The target is a bacterial ribosomal protein S18-alanine N-acetyltransferase.

Target sequence: MRGQSVMPYALRPMGPHDIDQVAAMEREAFPTLWPPTSYRRELKNRVAEYLVCVHEGEFVTVTPPRRTRLLRLFSRRNKPTAPLQVPLLVGFVGLWYQAGDAHIVSIAVREEYRRRGLGELLLIGAVEMATRRGQQVVTLEVRASNDAAQALYAKYGFSQTGLRPRYYADNHEDAVIMTSDQLGSAEYDALFAGLRKAFEERHGEATREYL

Starting nanobody, numbered sequentially along the chain: EVQLVESGGGLVQPGGSLRLSCAASGFTFNKNYSIHWVRRAPGKGEELVAKILPLIGITYYADSVKGRFTISADISKNTAYLQMNSLRVEDTAVYYCARAEIDHHDMWEEPEFDHWGQGTLVTVSS

The predicted pose of the binder on its target:
Amino acid sequence: MRGQSVMPYALRPMGPHDIDQVAAMEREAFPTLWPPTSYRRELKNRVAEYLVCVHEGEFVTVTPPRRTRLLRLFSRRNKPTAPLQVPLLVGFVGLWYQAGDAHIVSIAVREEYRRRGLGELLLIGAVEMATRRGQQVVTLEVRASNDAAQALYAKYGFSQTGLRPRYYADNHEDAVIMTSDQLGSAEYDALFAGLRKAFEERHGEATREYL
Amino acid sequence: EVQLVESGGGLVQPGGSLRLSCAASGFTFNKNYSIHWVRRAPGKGEELVAKILPLIGITYYADSVKGRFTISADISKNTAYLQMNSLRVEDTAVYYCARAEIDHHDMWEEPEFDHWGQGTLVTVSS
Repeated sequence: MRGQSVMPYALRPMGPHDIDQVAAMEREAFPTLWPPTSYRRELKNRVAEYLVCVHEGEFVTVTPPRRTRLLRLFSRRNKPTAPLQVPLLVGFVGLWYQAGDAHIVSIAVREEYRRRGLGELLLIGAVEMATRRGQQVVTLEVRASNDAAQALYAKYGFSQTGLRPRYYADNHEDAVIMTSDQLGSAEYDALFAGLRKAFEERHGEATREYL
Repeated sequence: EVQLVESGGGLVQPGGSLRLSCAASGFTFNKNYSIHWVRRAPGKGEELVAKILPLIGITYYADSVKGRFTISADISKNTAYLQMNSLRVEDTAVYYCARAEIDHHDMWEEPEFDHWGQGTLVTVSS
């Protein structure tokens, strides 16, 4: 069922119930990042947007987000806080918007879920999200040693536009800066449409929701 | 049969220049492969010197050679080059050309070198 197959994965906006899982994925992927990202603050950041990749049909139990002081007062007499079941998250991507550019500030997939096309899916989601927001280009940093990521970005119309010396704290590795072609141009839109079709033929369809 | 054949090594004085070539056969440079120059000095391990993703044009250099060495590829000749300028005694090593397969469907695979050339000796001494 090649043209009709469906991945067991979907992208959707990050919500408050996702914070613990996203923070855990950040620690796994970026163990030397300091200070750790406050995802509560990121969800309120007007120039940031995050997508999570959910594994449909797999669930975890999480502690509900802390209630506001007013909500806590209204609910204290009525009900105890119950655990929530939320979908298992297997990856995420975050964008910051500045001056018409969308910067991928983080992109990660859980180690045991790699090699399933999820990095490519998250990149597709990031480009779609940036395009919906009228951004001119997508830009990012990638480890100089990461040939696979560099080739994947190049496949999606990114090119090297710079270098940040000794950028990564763990081993002082340089970052290659890569920037996409113009979003919304006829050439880029045609490239991107073809790449999305090839992705779906290879992996199946994945639902993507945006705000 | 995939082959990588290095050439251009030799003896040179400090401050001199050499150009190494890596002629590839049995495959064409394409988006599925990167080409690396790796060197091995006596009594030392392997050091990545430079890499190129030939069709994409992305290059990278070890700190020890930045500003002195330039990697390039000529797609029509299926050949990669390492231009080595301002050579130093510590650049003395056997230089190998290596191919790594790239999986451009995921972001977290380390390069896996599947073919190496025979090596070419570079000696820098006065």

All structures and effects on binding are computed predictions, not measurements.

## Mutant 1

Leu53His/Ile102Tyr ranks far lower than the starting design, which serves as the parent. In the parent, Leu53 of CDR2 and Ile102 of CDR3 both rest on target Ala151, and Ile102 also meets target Asp147. The mutant cannot be placed reliably on the target. This helical surface may lack room for aromatic rings, although the two mutations cannot be judged separately.

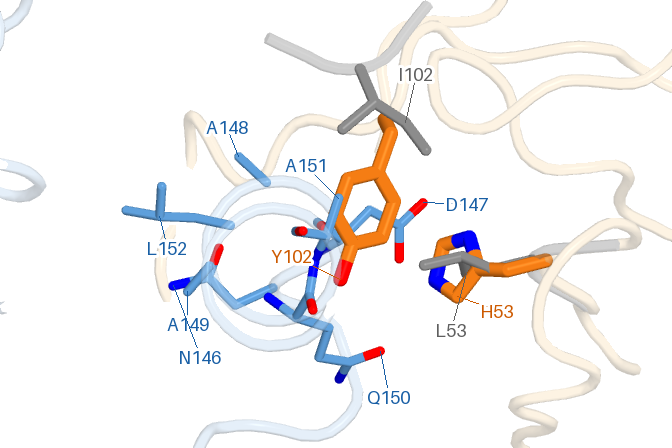
Leu53His/Ile102Tyr overlaid on the parent's pose near target Asp147 and Ala151, with old side chains gray, new ones orange and target residues blue. Each close-up shows one of several predicted models, with close polar atoms joined by dashes; the text goes by what most predictions agree on, which may be fewer bonds.

## Mutant 2

Lys51Arg/Met107Ile is predicted to be tolerated, but brings no gain and is not kept. In CDR2, arginine preserves lysine's positive charge, its salt bridge to target Asp147, and its hydrogen bonds to target Gln150 and the Ala144 backbone. In CDR3, the new isoleucine still touches the target's own Ile107, Ala149 and Tyr153, but misses Gly119 and Leu152. Fresh contacts by binder Leu53 and Tyr60 may offset that loss.

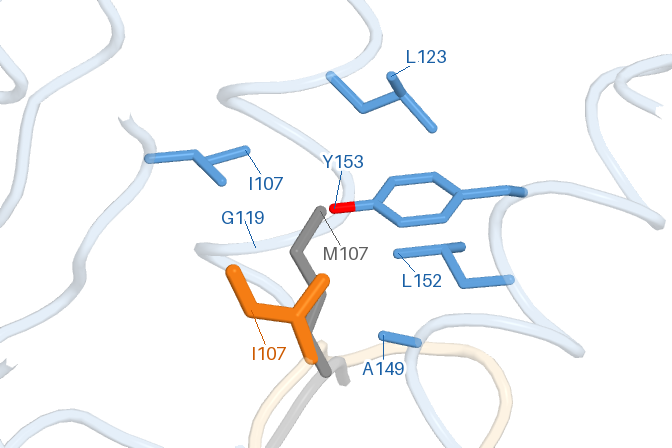
Met107Ile among target Ile107, Gly119, Ala149, Leu152 and Tyr153.

## Mutant 3

Asp106Gly, in CDR3, is predicted to be harmful. The parent's aspartate lies against target Arg115, whereas the mutant has no dependable modelled position. Glycine removes a negative charge beside the arginine and may also loosen the loop.

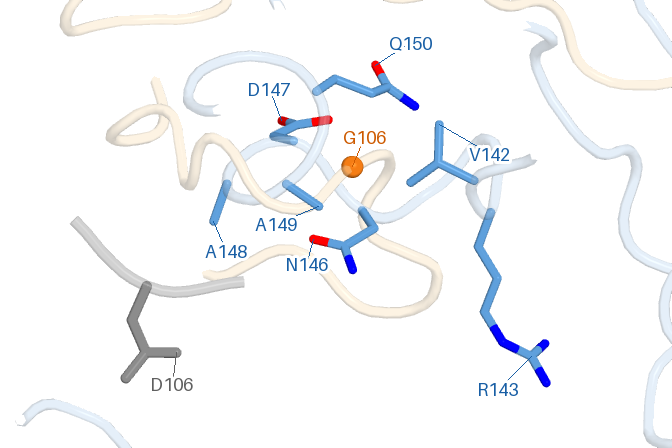
Asp106Gly overlaid on the parent's pose, with target Asn146, Asp147 and Ala148.

## Mutant 4

With Asp106Gln/Met107Gln, the design ranks much lower. In the parent, Asp106 touches target Arg115, while Met107 fills a largely nonpolar pocket that includes target Leu152 and Tyr153. No convincing complex emerges for the mutant. Burying a polar amide in that pocket is probably costly, but the charge lost at position 106 could also contribute.

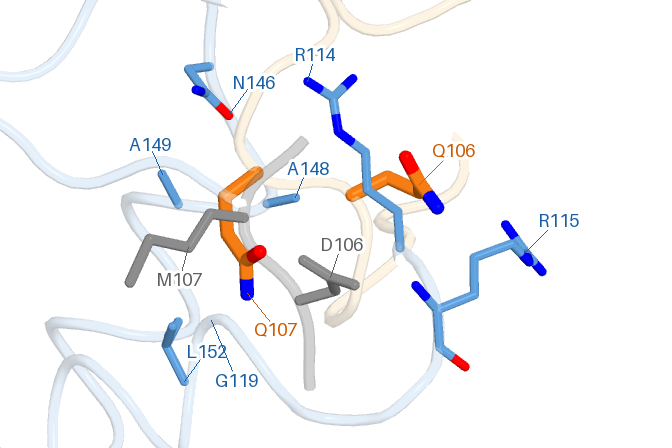
Asp106Gln/Met107Gln with target Arg115, Gly119, Ala149 and Leu152.

## Mutant 5

Pro111His is predicted to be severely damaging. This CDR3 proline only grazes target Ser145 and Asp147, and the mutant's placement is uncertain, so contacts do not explain the result. The rigid ring may help set the shape of the loop.

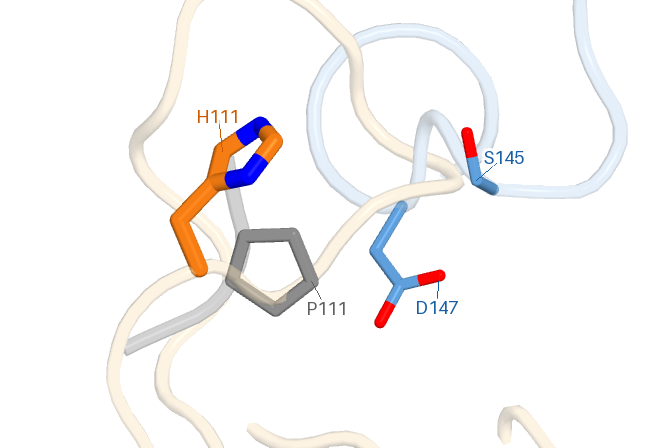
Pro111His overlaid on the parent's pose beside target Ser145 and Asp147.

## Mutant 6

Ile58Thr, in CDR2, ranks higher and becomes the parent. Isoleucine lies against target Gln150, Gln160 and Met178. Threonine keeps both glutamine contacts, trades target Met178 for Val176, and adds a hydrogen bond to Gln150. A small hydroxyl-bearing side chain seems to suit this partly polar patch. Elsewhere, binder Lys51 gives up its own bond to that glutamine, and binder Asp63 no longer sits near the like charge of target Asp174.

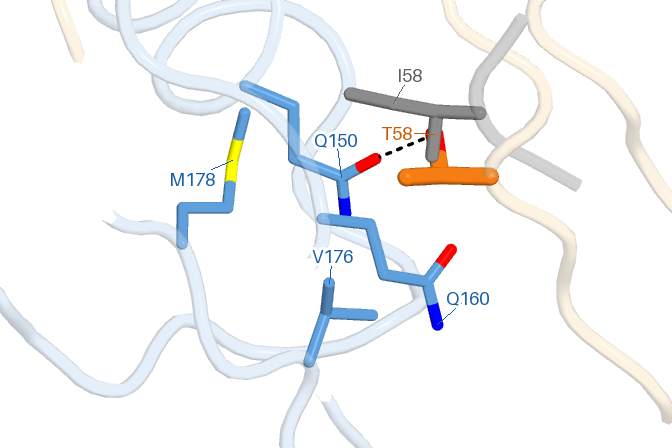
Ile58Thr with target Gln150, Gln160, Val176 and Met178.

## Mutant 7

Asp103Tyr ranks far lower than the new parent. The CDR3 aspartate only brushes target Ala148, too little contact to account for the drop, and the tyrosine mutant cannot be positioned with confidence. Aspartate may instead support the loop's conformation.

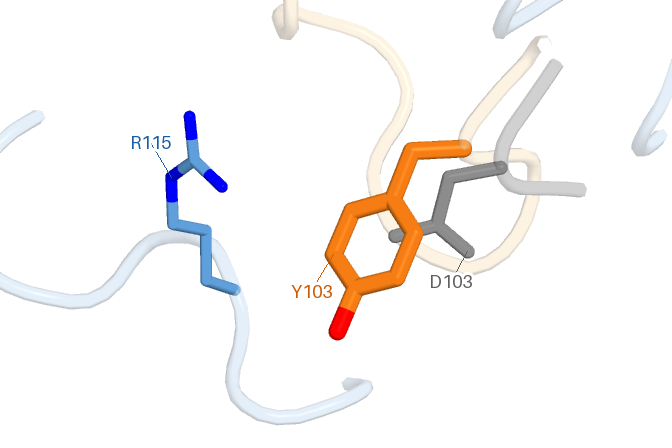
Asp103Tyr with target Arg115.

## Mutant 8

The CDR3 pair Asp103Gly/Asp106Glu is predicted to be very harmful. The parent's aspartates lie by target Ala148 and Arg115, respectively, and the mutant's contacts are unresolved. Retaining the charge at 106 is not enough here. Flexibility from glycine, extra length from glutamate, or both may disturb the loop.

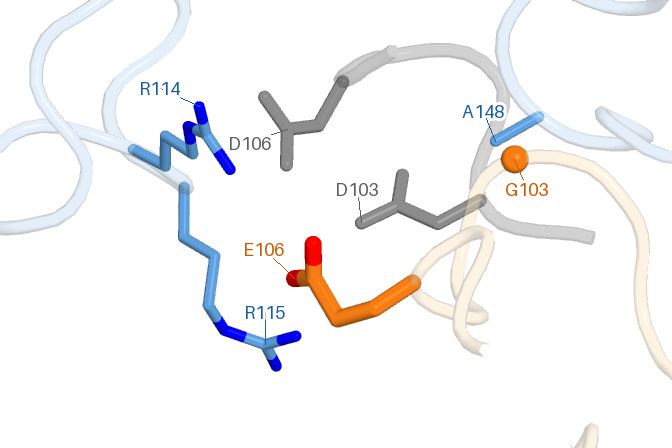
Asp103Gly/Asp106Glu overlaid on the parent's pose near target Arg114, Arg115 and Ala148.

## Mutant 9

Glu109Asp is predicted to be harmless, ranking about level with the parent, which stays in place. The shorter CDR3 side chain no longer lies along target Arg115 but keeps the salt bridge to it, suggesting that the extra methylene is dispensable.

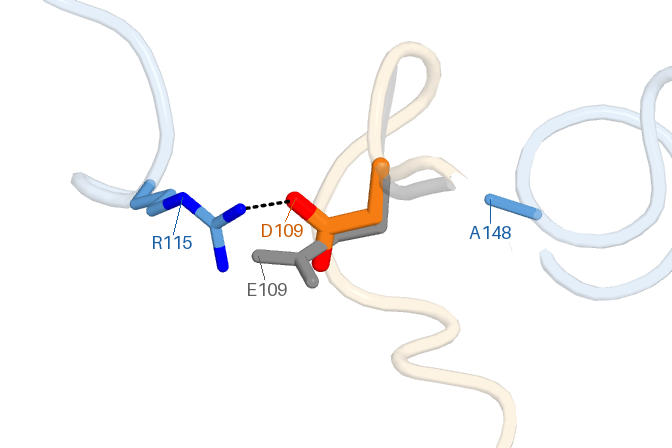
Glu109Asp with target Arg115 and Ala148.

## Mutant 10

In CDR1, Ser34Asn ranks much lower. Serine hydrogen-bonds to target Asp147, while the mutant yields no trustworthy arrangement. Asparagine can also donate a hydrogen bond, but its larger amide may not fit where binder His36, Lys51 and Ile102 crowd around the same aspartate.

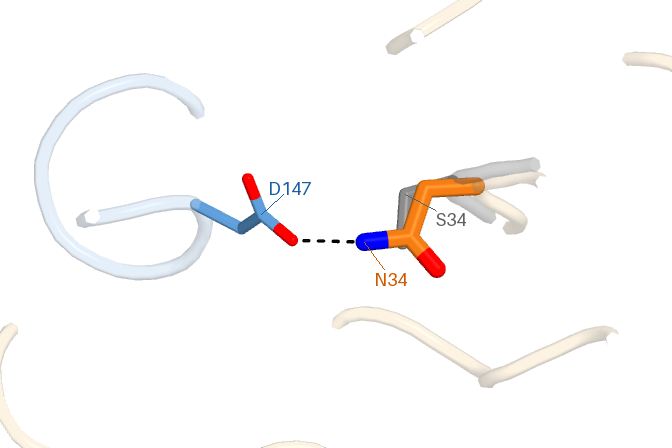
Ser34Asn with target Asp147.

## Mutant 11

Asp106Pro is predicted to be highly damaging. It removes the aspartate that meets target Arg115, and the modelled complex becomes unreliable. Since flexible glycine and rigid proline both rank lower, the aspartate itself probably matters, and proline may add backbone strain.

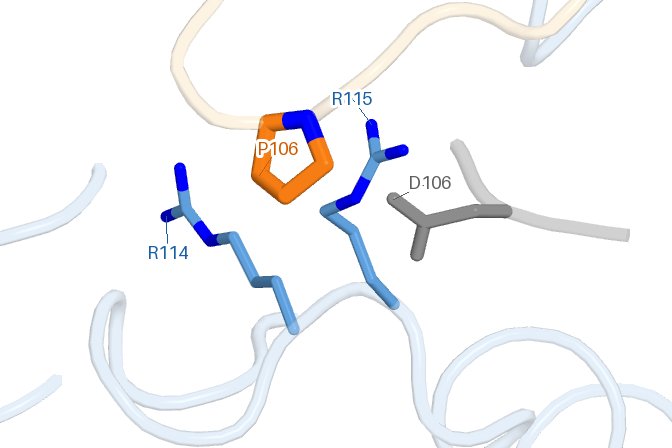
Asp106Pro overlaid on the parent's pose beside target Arg114 and Arg115.

## Mutant 12

Met107Ile on its own ranks lower. The backbone hydrogen bond to target Asn146 survives, but the shorter, branched side chain again loses target Gly119 and Leu152, and binder Trp108 and Glu109 also shed contacts. Methionine appears to fill the pocket more completely. The same mutation is tolerated in mutant 2, which has Arg51 and Ile58, so its cost seems to depend on context.

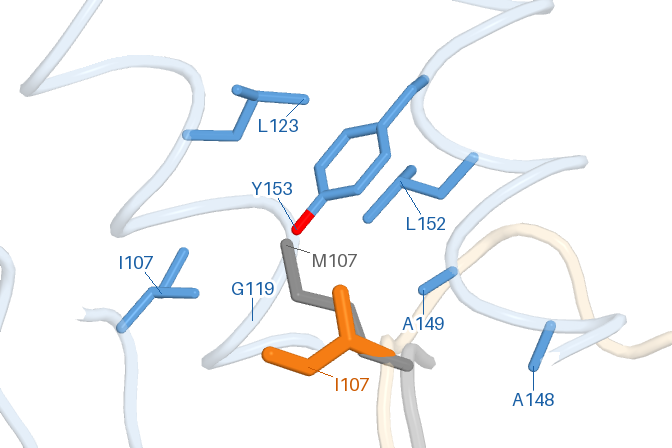
Met107Ile among target Ile107, Gly119, Leu123, Leu152 and Tyr153.

## Mutant 13

Asn32Tyr/Glu109Asp is predicted to be advantageous, and both mutations are carried forward. In CDR1, Asn32 has no lasting contact, whereas tyrosine reaches target Ala151 and Lys155. Position 109 loses its salt bridge to target Arg115 in this model and merely skims Ala148, and hydrogen bonds from binder His36 and Met107 also disappear. Because Glu109Asp alone makes little difference to the same parent, the gain probably comes from the tyrosine covering more of the target helix.

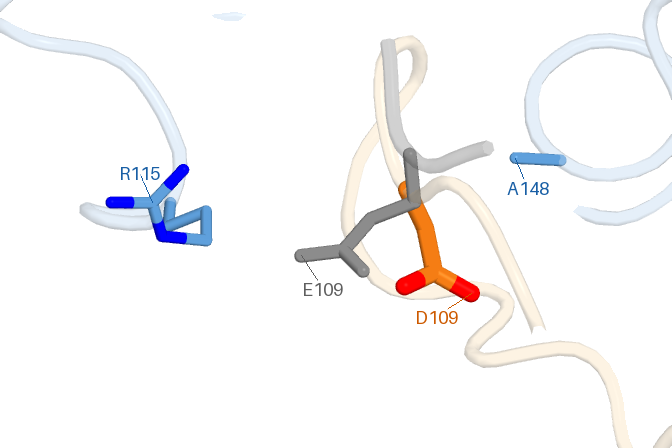
Glu109Asp in the double mutant, with target Arg115 and Ala148.

## Mutant 14

Trp108Tyr, in CDR3, ranks higher and is kept. Tryptophan contacts target Ala108, Val109, Arg114 and Gly119. Tyrosine still rests on Val109 and Arg114, hydrogen-bonds to the target backbone at Val109, and uses its own backbone to bond to target Arg115. These directional bonds apparently outweigh both the smaller ring and a lost hydrogen bond from binder Asp106.

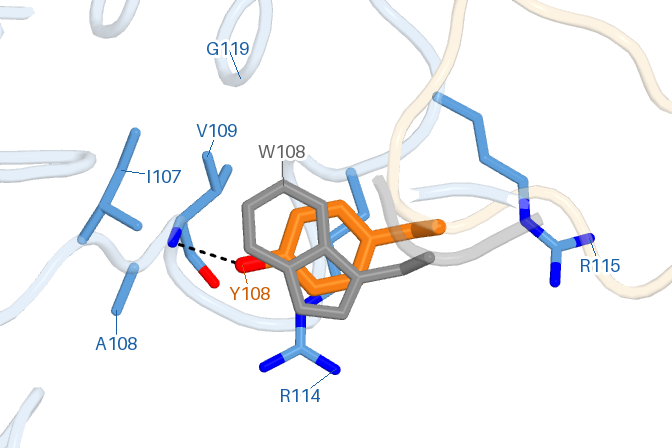
Trp108Tyr with target Ala108, Val109, Arg114, Arg115 and Gly119.

## Mutant 15

His104Pro is predicted to be helpful and passes into the parent. Both residues lie against target Ala151 and Lys155. The mutant loses a backbone hydrogen bond to that lysine, while binder Tyr32 gains contact with it. These changes do not clearly explain the improvement, but proline may stiffen CDR3 in a shape that fits the helix.

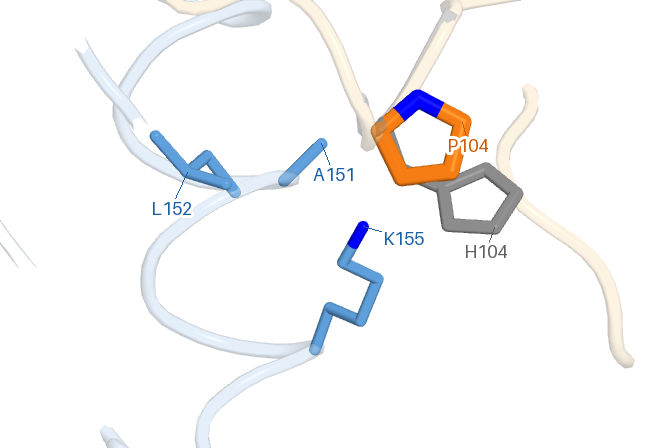
His104Pro with target Ala151, Leu152 and Lys155.

## Mutant 16

Ile56Ala, in CDR2, ranks lower. Isoleucine sits against target Ala154, whereas alanine scarcely reaches it or Gln150. Binder Thr58 and Tyr60 also lose contacts, although Tyr32, Lys51 and Leu53 gain some. A longer nonpolar side chain seems necessary to span the gap to the helix.

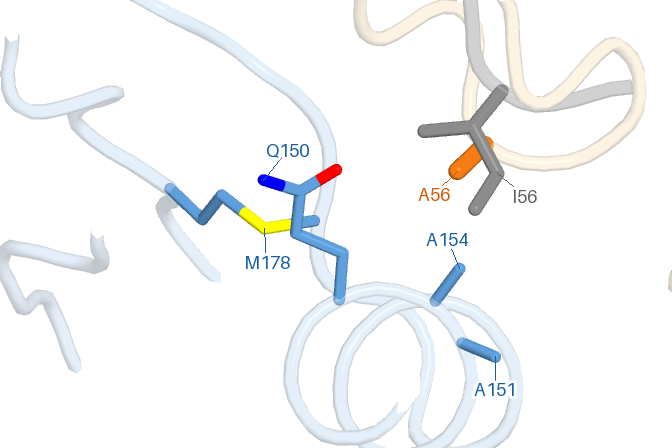
Ile56Ala with target Gln150, Ala151, Ala154 and Met178.

## Mutant 17

Lys51Tyr/Thr59Ile is predicted to be strongly damaging. In the parent's CDR2, Lys51 forms a salt bridge with target Asp147 and bonds to the Ala144 backbone, while Thr59 hardly meets that alanine. The mutant has no reliable placement. Replacing the charge with a bulky ring is a plausible cause, but neither mutation is tested alone.

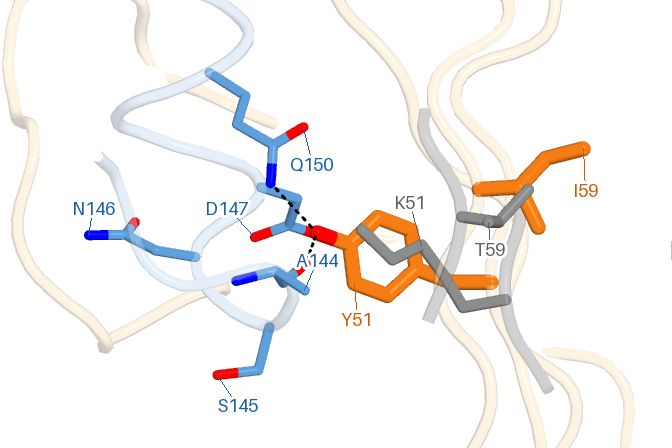
Lys51Tyr/Thr59Ile with target Ala144, Asp147 and Gln150.

## The resulting design

The best design carries Asn32Tyr/Ile58Thr/His104Pro/Trp108Tyr/Glu109Asp. It ranks far higher than the start, and its interface is modelled with confidence.

Final sequence: EVQLVESGGGLVQPGGSLRLSCAASGFTFNKYYSIHWVRRAPGKGEELVAKILPLIGTTYYADSVKGRFTISADISKNTAYLQMNSLRVEDTAVYYCARAEIDPHDMYDEPEFDHWGQGTLVTVSS

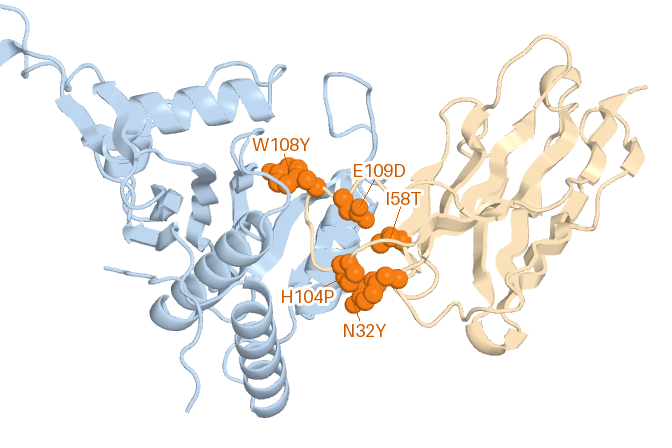
The final complex, with the target pale blue, the binder pale orange and side chains that differ from the start as orange spheres.

The predictions favor a binder that closely covers the target helix from Asp147 to Lys155. On the binder, this means tyrosine at 32, proline at 104, and aliphatic side chains at 53, 56 and 102. A positive residue at 51 pairs with target Asp147, and threonine at 58 offers a hydroxyl to target Gln150.

In CDR3, the models favor a long nonpolar methionine at 107 for the pocket by target Leu152, and tyrosine at 108 to bond with the backbone of target Val109. Aspartate at 106 and either acidic residue at 109 complement target Arg115, with both forming salt bridges in the final model.

The predictions argue against enlarging binder Ser34, trimming Ile56, or replacing Asp106. They also argue for leaving binder Asp103 and Pro111 alone, since residues that scarcely contact the target may still hold the contacting loop in shape.